Side-chain changes in a nanobody against a pyridoxamine 5'-phosphate oxidase N-terminal domain-containing protein

The target, from Bacteria candidate phyla: MDQKVLEFLRKERVCSLTTLLKDGTPHSAAMHFSHLGSPLAFYFSADKAGSKCEDLLDGIPKKAAVVVGFSEEEWITLQMEGKIQVVSDPQAVAEIKKIHYVKNPSSKEFESDPGTIFLEFTPTWWRYTDFNINPPTIVSSKNG

The starting nanobody: EVQLVESGGGLVQAGGSLRLSCVASGIDISLHYIAWYRQPPGNERDWVATILYEQIDYADSVKGRFTVSRDNAKNTLYLQMNSLEPEDTATYYCWDLSYRIWGQGTLVTVSS

Backbone model:
């Protein structure tokens, strides 16, 4: 994973997450995120009753998309396509909480809510673009 | 193909020290979120410590006594355990978050 992309992700805390509803309708929401860089993975705290989770509760990975970086002041964006699923492994949830709540302390107030679940997004494709450089710097996932 | 193998367990007197090893294959251990867990006889697995890059966190029960370190050239994570107490008796495991993979464990027995 390119250091520029990892540095960008460490600085950013909010993304747009798009999931599919049961009828196939795209549903987008602003989400606080956390991440690991190798392999690249993203984590979200969510309410299982929320619309974004409507088709996720069977535990099967589903299509999703994530965008990080949409500020007109920074001119940097990361576009991602991949799969999202509920994290069911209790050890994984416990460790993801440590990562996620360090980055996003405000999310911790919902930790004890019985509806709180964690989602893991695994990109299958991504593209980082930095428009501050001419020509723009582009780094993407390779297939492999 | 991703594997974690723990070693270094054994019998030690209370107050003694042991160093456990977790050797990884199929991953670069310096880039992964790895946790140490332990399972006391007849009990559930308890979290001990985690490492991701330079960030290391410890359970309150082991702070000041246990130290995590890493040798990147050997792709090995270490758990240095000092001032061992009988309640530290357990099978110790390393675990990788990304692949959800446990090692087979190494038994530590602390006699009083």
């Amino acid at each position: 994973m390119d250091q520029k992309v990892l540095e960008f992700l460490r600085k950013e805390r909010v993304c747009s997450l798009t999931t599919l509803l049961k009828d196939g309708t795209p549903h987008s929401a602003a989400m606080h995120f956390s991440h690991l860089g190798s392999p690249l993975a993203f984590y979200f705290s969510a309410d299982k009753a929320g619309s974004k989770c409507e088709d996720l509760l069977d535990g099967i990975p589903k299509k999703a998309a994530v965008v990080v970086g949409f500020s007109e002041e920074e001119w940097i964006t990361l576009q991602m396509e991949g799969k999202i699923q509920v994290v069911s492994d209790p050890q994984a949830v416990a460790e993801i909480k440590k990562i996620h709540y360090v980055k996003n302390p405000s999310s911790k107030e919902f930790e004890s809510d019985p509806g709180t679940i964690f989602l893991e997004f695994t990109p299958t494709w991504w593209r980082y673009t930095d428009f501050n450089i001419n020509p723009p710097t582009i780094v993407s996932s390779k297939n492999g | 193909e991703v594997q974690l193998v723990e070693s270094g367990g054994g019998l030690v007197q209370a107050g003694g020290s042991l160093r456990l090893s977790c050797v990884a294959s199929g991953i670069d251990i310096s880039l992964h979120y790895i946790a140490w867990y332990r399972q006391p006889p007849g009990n559930e697995r308890d979290w001990v410590a985690t490492i991701l890059y330079e960030q290391i966190d410890y359970a309150d029960s082991v702070k000041g006594r246990f130290t995590v370190s890493r040798d990147n050239a050997k792709n090995t994570l270490y758990l240095q355990m000092n001032s061992l107490e009988p309640e530290d008796t357990a099978t110790y495991y390393c675990w990788d978050l990304s692949y959800r993979i446990w090692g087979q464990g190494t038994l530590v027995t602390v006699s009083s």

The site spanned a helical face of the target (Gln91, Ala92, Glu95, Ile96, Lys98, Ile99, Val102) and a neighbouring strand and loop (His35 to Pro39), with Arg10 and Glu120 at the margins. The nanobody approached it with all three CDRs and several framework residues, numbered here sequentially and not by an antibody scheme. All structures were computed, and the binding outcomes are predictions drawn from them, not measurements.

1. With proline in place of Tyr33 in CDR1, predicted binding seemed weaker than for the starting design. The tyrosine had lain against the target's Leu36, Glu95 and Ile99 and hydrogen-bonded to Glu95. Proline kept only the two hydrophobic contacts, although the binder's Thr50 picked up a bond to Glu95. Lost reach or a constrained backbone may have been responsible.

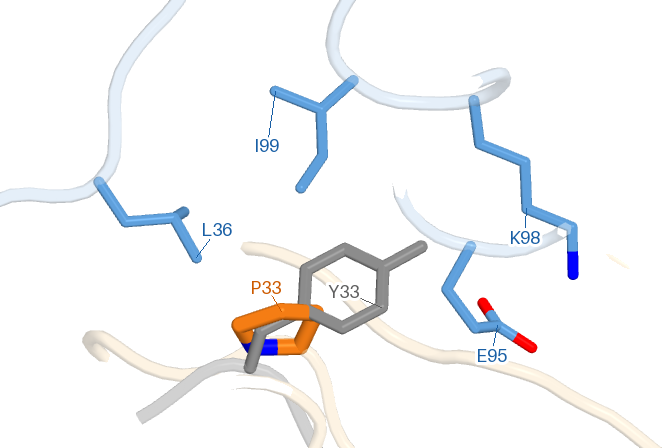
Proline in place of Tyr33 near target Leu36, Glu95, Lys98 and Ile99, with the old side chain gray, the new one orange and the target's residues blue. Throughout, dashed lines are the polar contacts of just the one model drawn; some don't hold up in repeat predictions, and the text doesn't count them.

2. The variant carrying glutamate in place of Trp95 in CDR3 was predicted to underperform the starting design badly. The indole had covered the target's Gln91, Ala92 and Glu95, and without it the binder could not be placed reliably. A smaller, negative side chain beside the target's Glu95 was plausibly a poor match.

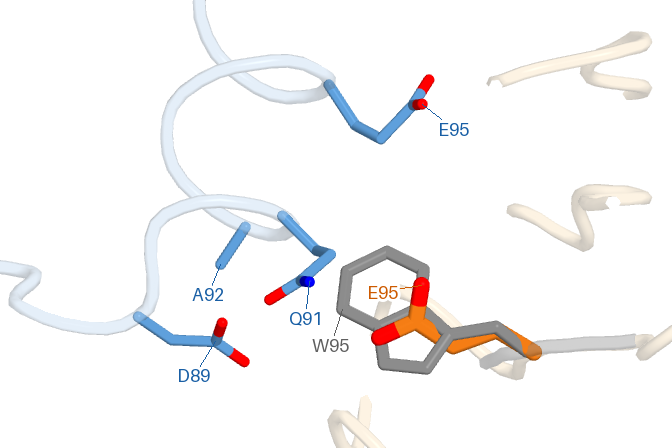
Glutamate in place of Trp95, laid onto the earlier pose, with target Asp89, Gln91, Ala92 and Glu95.

3. Following threonine in place of Asp28 in CDR1 and tyrosine in place of Leu52 in CDR2, predicted affinity increased, and this became the best design so far. Position 28 made no lasting contact either way. Tyr52 kept leucine's contact with target Leu36 and added hydrogen bonds to the backbone of His35 and Gly37, while the binder's Tyr33, Thr50 and Gln55 gained bonds to the helix. Tyrosine looked the likelier contributor, though the changes came together.

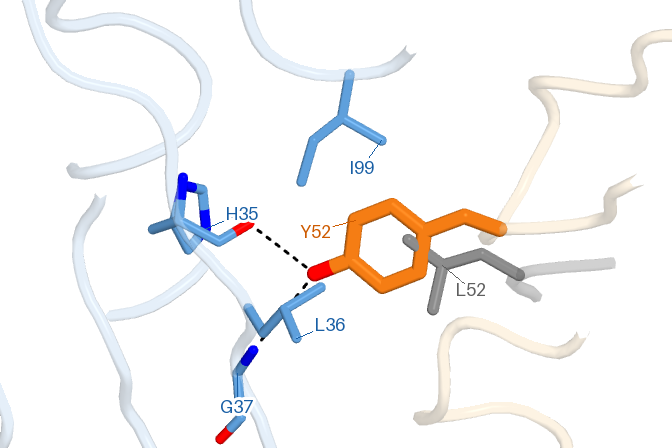
Tyrosine in place of Leu52, with target His35, Leu36, Gly37 and Ile99.

4. Compared with the best design so far, the binder with methionine in place of Tyr52, tyrosine in place of Gln55 and leucine in place of Ser98 showed a large loss of predicted affinity. No dependable pose emerged. Methionine could not have reproduced Tyr52's bonds to the target backbone, but Gln55 had also engaged target Lys98 and Val102, and Ser98 had touched Pro39, so the cause was unresolved.

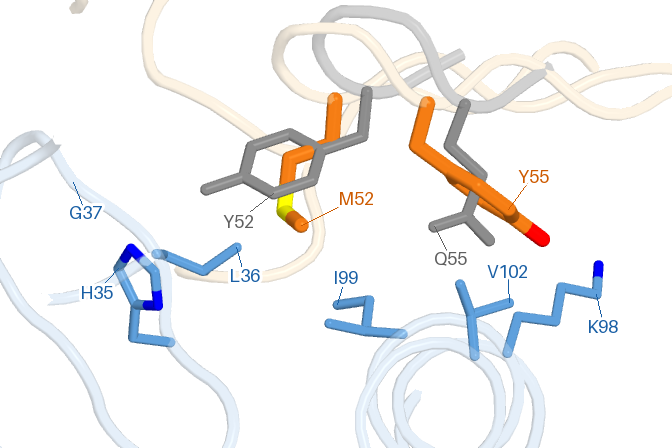
Methionine in place of Tyr52 and tyrosine in place of Gln55, with target His35 to Gly37, Lys98, Ile99 and Val102.

5. Serine in place of Trp95 severely hurt predicted binding. The binder settled into a different pose, in which the serine had no steady partner. Since a small neutral residue fared badly here, as the acidic one had, the broad indole surface against the target helix was probably what mattered.

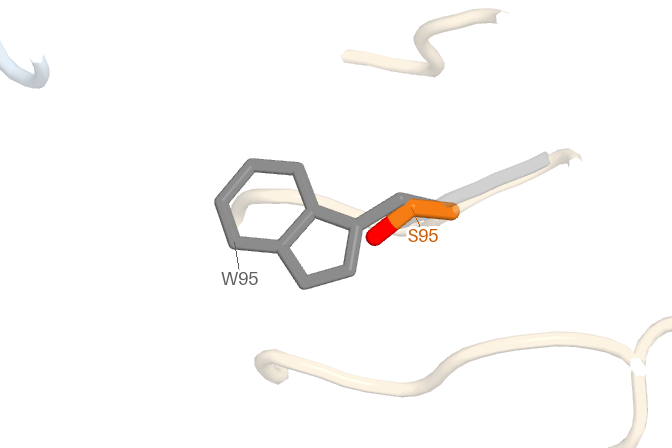
Serine in place of Trp95, with the old binder laid onto the new pose and no target residue close enough to draw.

6. Isoleucine in place of Leu31 and methionine in place of Arg100 produced much looser modelled binding. Ile31 still met target Ser38 and also reached Leu6. Met100, in CDR3, lay against Asp89, giving up arginine's contact with Ala92 and its salt bridge to Glu120. The binder's Tyr52 also lost its bond to Gly37. A new salt bridge from binder Glu54 to target Arg10 evidently did not compensate.

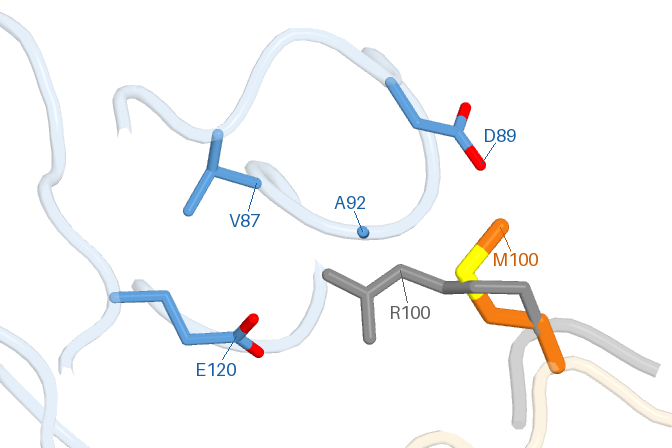
Methionine in place of Arg100, with target Val87, Asp89, Ala92 and Glu120.

7. With tryptophan in place of Asp57 in CDR2, predicted binding was far stronger, and the change was carried forward. Aspartate had only grazed the target's Lys98, whereas the indole rested on both Lys98 and Ile99. Framework Trp47 gained a hydrogen bond to target Glu95, while Gln55 lost its hold on the helix. Burying the lysine's aliphatic stem and the isoleucine was apparently worth more than a nearby negative charge.

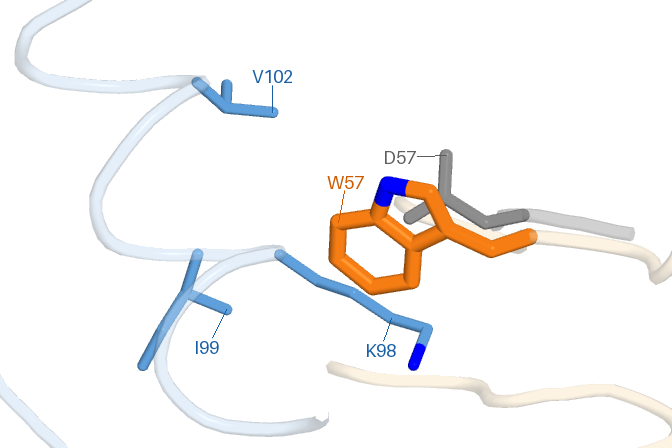
Tryptophan in place of Asp57, with target Lys98, Ile99 and Val102.

8. The variant with tyrosine in place of Leu97 in CDR3 fell far short of the best design so far in predicted binding. Leucine had nestled among the target's Leu36, Ala92 and Ile96; tyrosine met Ile99 instead, in an altered pose. The hydrophobic recess was probably too tight for the ring.

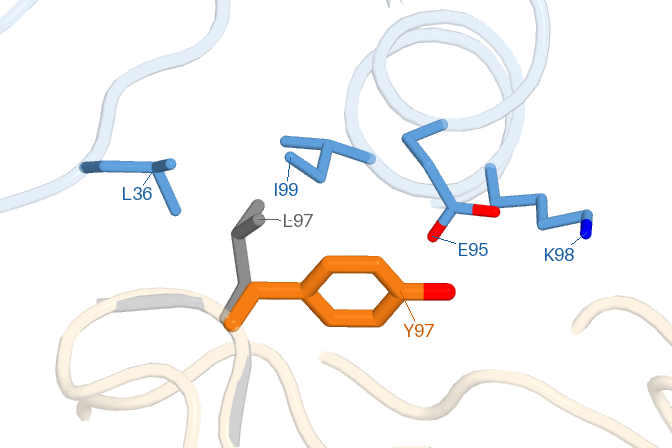
Tyrosine in place of Leu97, with the old binder laid onto the new pose, near target Leu36, Glu95, Lys98 and Ile99.

9. After aspartate in place of both Tyr53 and Trp57, predicted affinity decreased sharply. Asp53 formed a salt bridge with target Arg10, which tyrosine had scarcely reached. Position 57, however, went back to skimming Lys98, and the binder's Trp47 lost its bond to Glu95. Given the earlier gain from tryptophan alone, its removal was the likely cause.

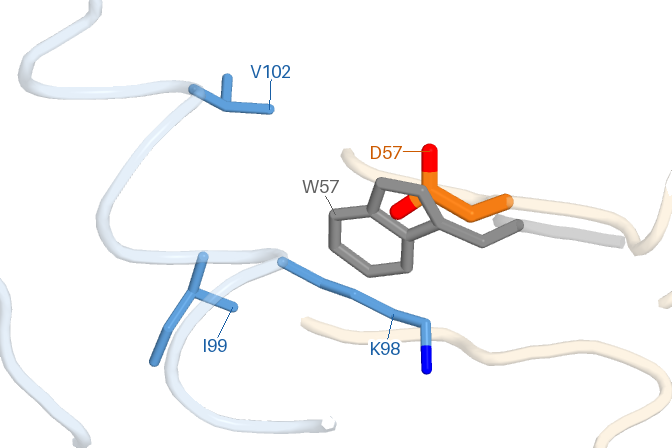
Aspartate in place of Trp57, with target Lys98, Ile99 and Val102.

10. The binder with threonine in place of Tyr33 showed essentially no change in predicted affinity, and tyrosine was kept. Threonine only brushed target Leu36 and Ile99 and made neither of tyrosine's hydrogen bonds to Glu95. Neighbours adjusted, with binder Thr50 meeting Lys98 and Tyr52 meeting Ile99. Those Glu95 bonds therefore seemed dispensable, and their loss alone could not explain the proline result.

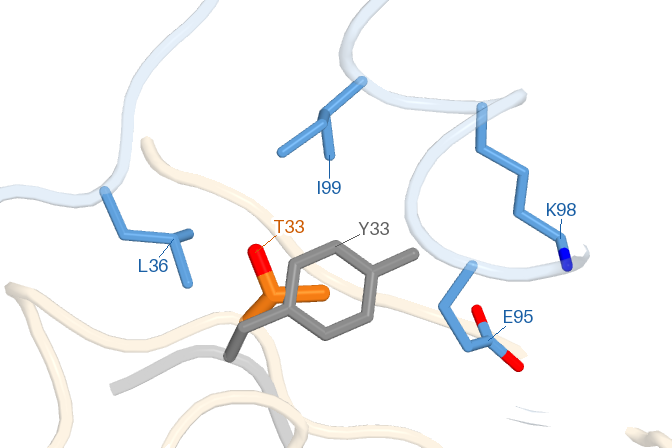
Threonine in place of Tyr33, with target Leu36, Glu95, Lys98 and Ile99.

11. Leucine in place of Tyr52 hurt predicted binding heavily. Contact with target Leu36 survived, but the hydrogen bond to the Gly37 backbone went, as did the bond from binder Trp47 to Glu95. This single reversal, with Thr28 still present, supported the value of tyrosine, presumably because its hydroxyl could reach backbone groups that leucine could not bond to.

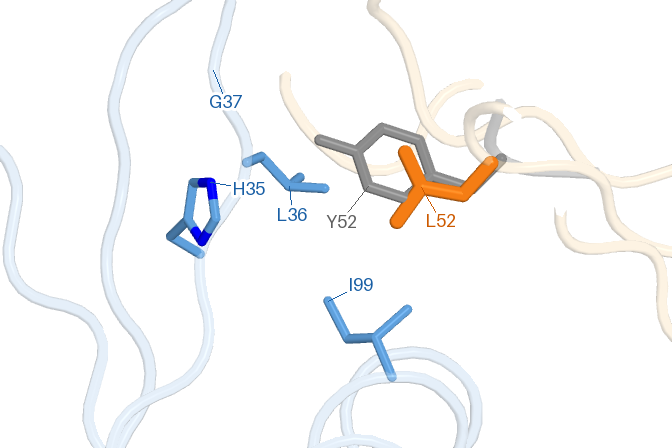
Leucine in place of Tyr52, with target His35, Leu36, Gly37 and Ile99.

12. Lysine in place of Leu31, glutamate in place of Tyr53 and glycine in place of Ser98 produced tighter modelled binding, and all three were carried forward. Glu53 formed a salt bridge with target Arg10. Lys31 and Gly98 made lighter contact with the target's Ser38 and Pro39 than their predecessors, while binder His32 gained a hydrogen bond to Ser38 and Leu97 reached Glu95. Charge pairing and a more relaxed fit against the loop were both plausible, but no change was isolated.

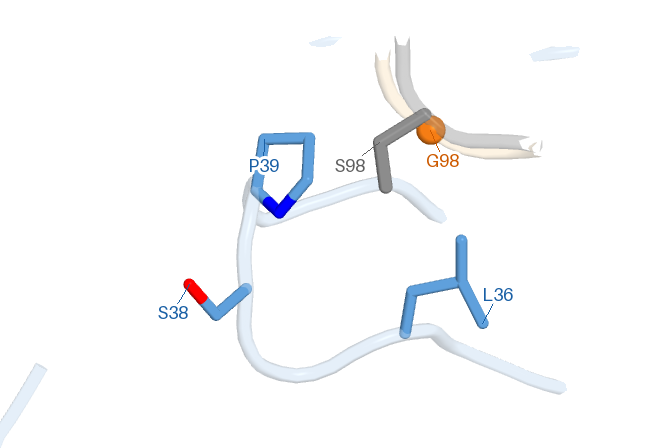
Glycine in place of Ser98, with target Leu36, Ser38 and Pro39.

13. With leucine in place of Tyr52, serine in place of Leu97 and isoleucine in place of Arg100, predicted binding seemed far weaker than for the best design so far. The complex could not be modelled with confidence. The changes removed the groups that had bonded to target Gly37, filled the recess beside Leu36 and Ile96, and paired with Glu120; leucine at 52 had already been costly alone.

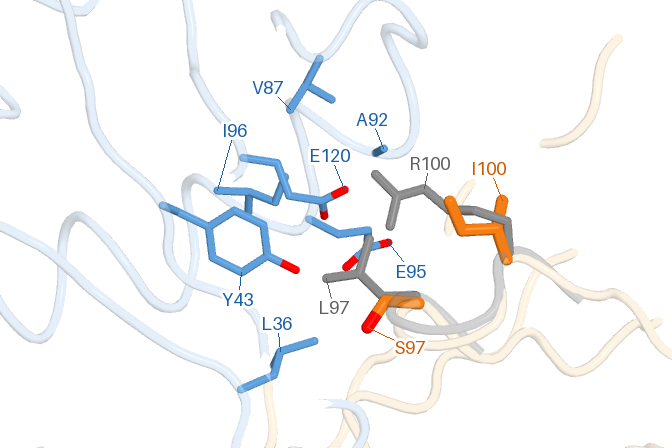
Serine in place of Leu97 and isoleucine in place of Arg100, laid onto the earlier pose, with target Leu36, Ala92, Ile96 and Glu120.

14. The variant carrying valine in place of Tyr33 was predicted to underperform the best design so far by a wide margin. Valine touched target Leu36 and Ile99 but not Glu95, and binder Leu97 lost contact with Leu36. Similarly sized threonine had been tolerated, albeit in an earlier design. A hydroxyl may suit this partly polar spot, but the contacts did not clearly explain the difference.

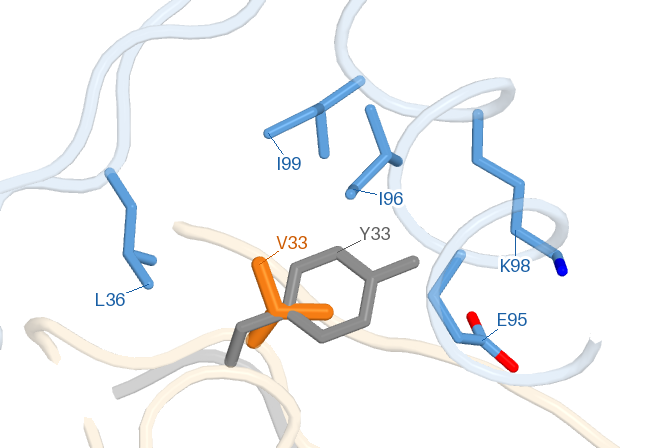
Valine in place of Tyr33, with target Leu36, Glu95, Ile96, Lys98 and Ile99.

15. Following tyrosine in place of His32, asparagine in place of Trp57 and phenylalanine in place of Arg100, predicted affinity dropped steeply. No trustworthy pose was found. The original residues had hydrogen-bonded to target Ser38, covered Lys98, Ile99 and Val102, and paired with Glu120, respectively. Any of these losses could have contributed.

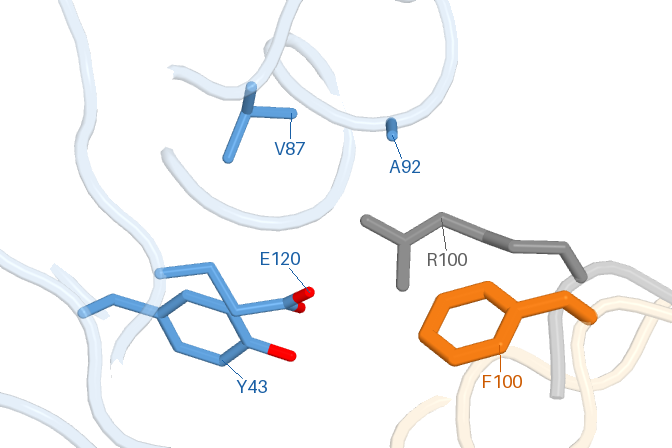
Phenylalanine in place of Arg100, laid onto the earlier pose, with target Tyr43, Val87, Ala92 and Glu120.

16. The binder with leucine in place of Lys31, asparagine in place of His32 and glutamate in place of Ile56 showed about the same predicted affinity, and the changes were not kept. Asparagine reproduced histidine's hydrogen bonds to target Ser38, and position 56 stayed clear of the target. Leu31 added contacts with Leu6 and backbone bonds to Gly37 and Ser38, perhaps offset by losses elsewhere, including binder Trp57's contact with Ile99.

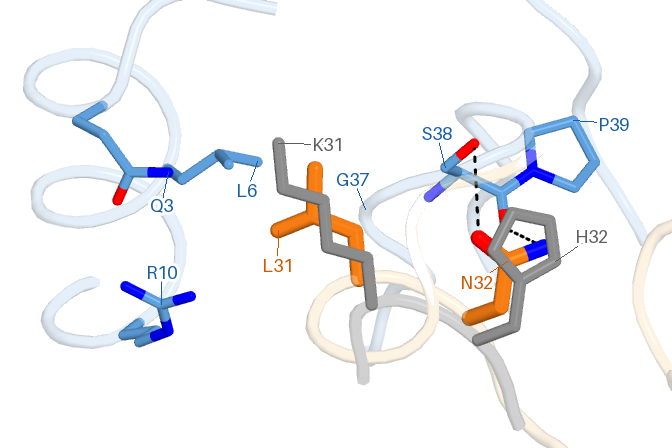
Leucine in place of Lys31 and asparagine in place of His32, with target Leu6, Gly37, Ser38 and Pro39.

17. Leucine in place of Tyr33, alanine in place of Thr50 and tyrosine in place of Trp57 greatly hurt predicted binding. Leu33 touched only target Glu95, and neither it nor Ala50 preserved the hydrogen bonds to that residue. Tyr57 kept Lys98 and Val102 but lost Ile99. The hold on the helix thinned at three positions, so none could be singled out.

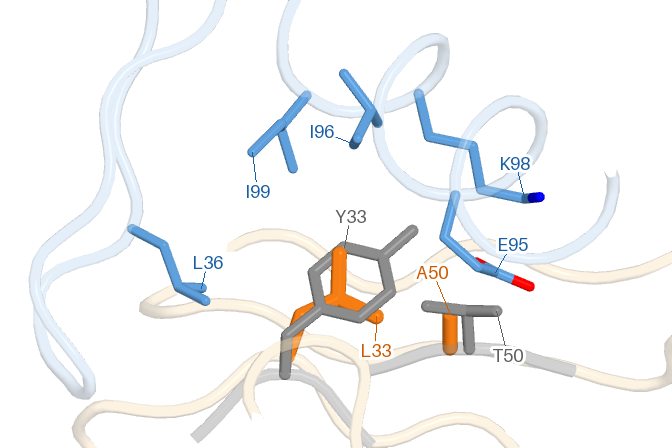
Leucine in place of Tyr33 and alanine in place of Thr50, with target Leu36, Glu95, Ile96, Lys98 and Ile99.

The best design overall was variant 12, carrying Thr28, Lys31, Tyr52, Glu53, Trp57 and Gly98. It had a confidently modelled interface and was predicted to bind far better than the start.

Its sequence: EVQLVESGGGLVQAGGSLRLSCVASGITISKHYIAWYRQPPGNERDWVATIYEEQIWYADSVKGRFTVSRDNAKNTLYLQMNSLEPEDTATYYCWDLGYRIWGQGTLVTVSS

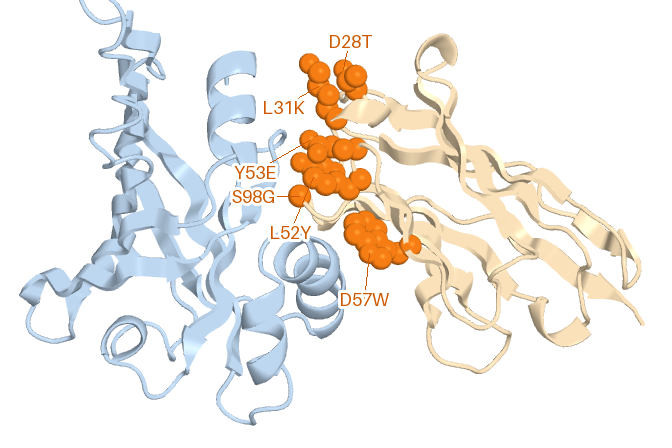
The final complex, with the target pale blue, the binder pale orange and the side chains that differ from the start as orange spheres.

The predictions favored a binder that covered the target helix with two tryptophans, one at position 95 over Gln91, Ala92 and Glu95, and one at 57 over Lys98, Ile99 and Val102. They also favored leucine at binder position 97, in the recess formed by target Leu36, Ala92 and Ile96, and tyrosine at 52, bonding to the backbone near Gly37. The target's Glu95 was ringed by hydrogen-bond donors from binder Tyr33, Tyr37, Trp47 and Thr50, though not all seemed essential. At the margins, the best model paired binder Glu53 with Arg10, Arg100 with Glu120, and a polar residue at 32 with Ser38, but these were never tested singly. The predictions argued against small or acidic residues at binder positions 95 and 57, a bulky ring at 97, leucine at 52, and proline or valine at 33, where tyrosine or threonine served better.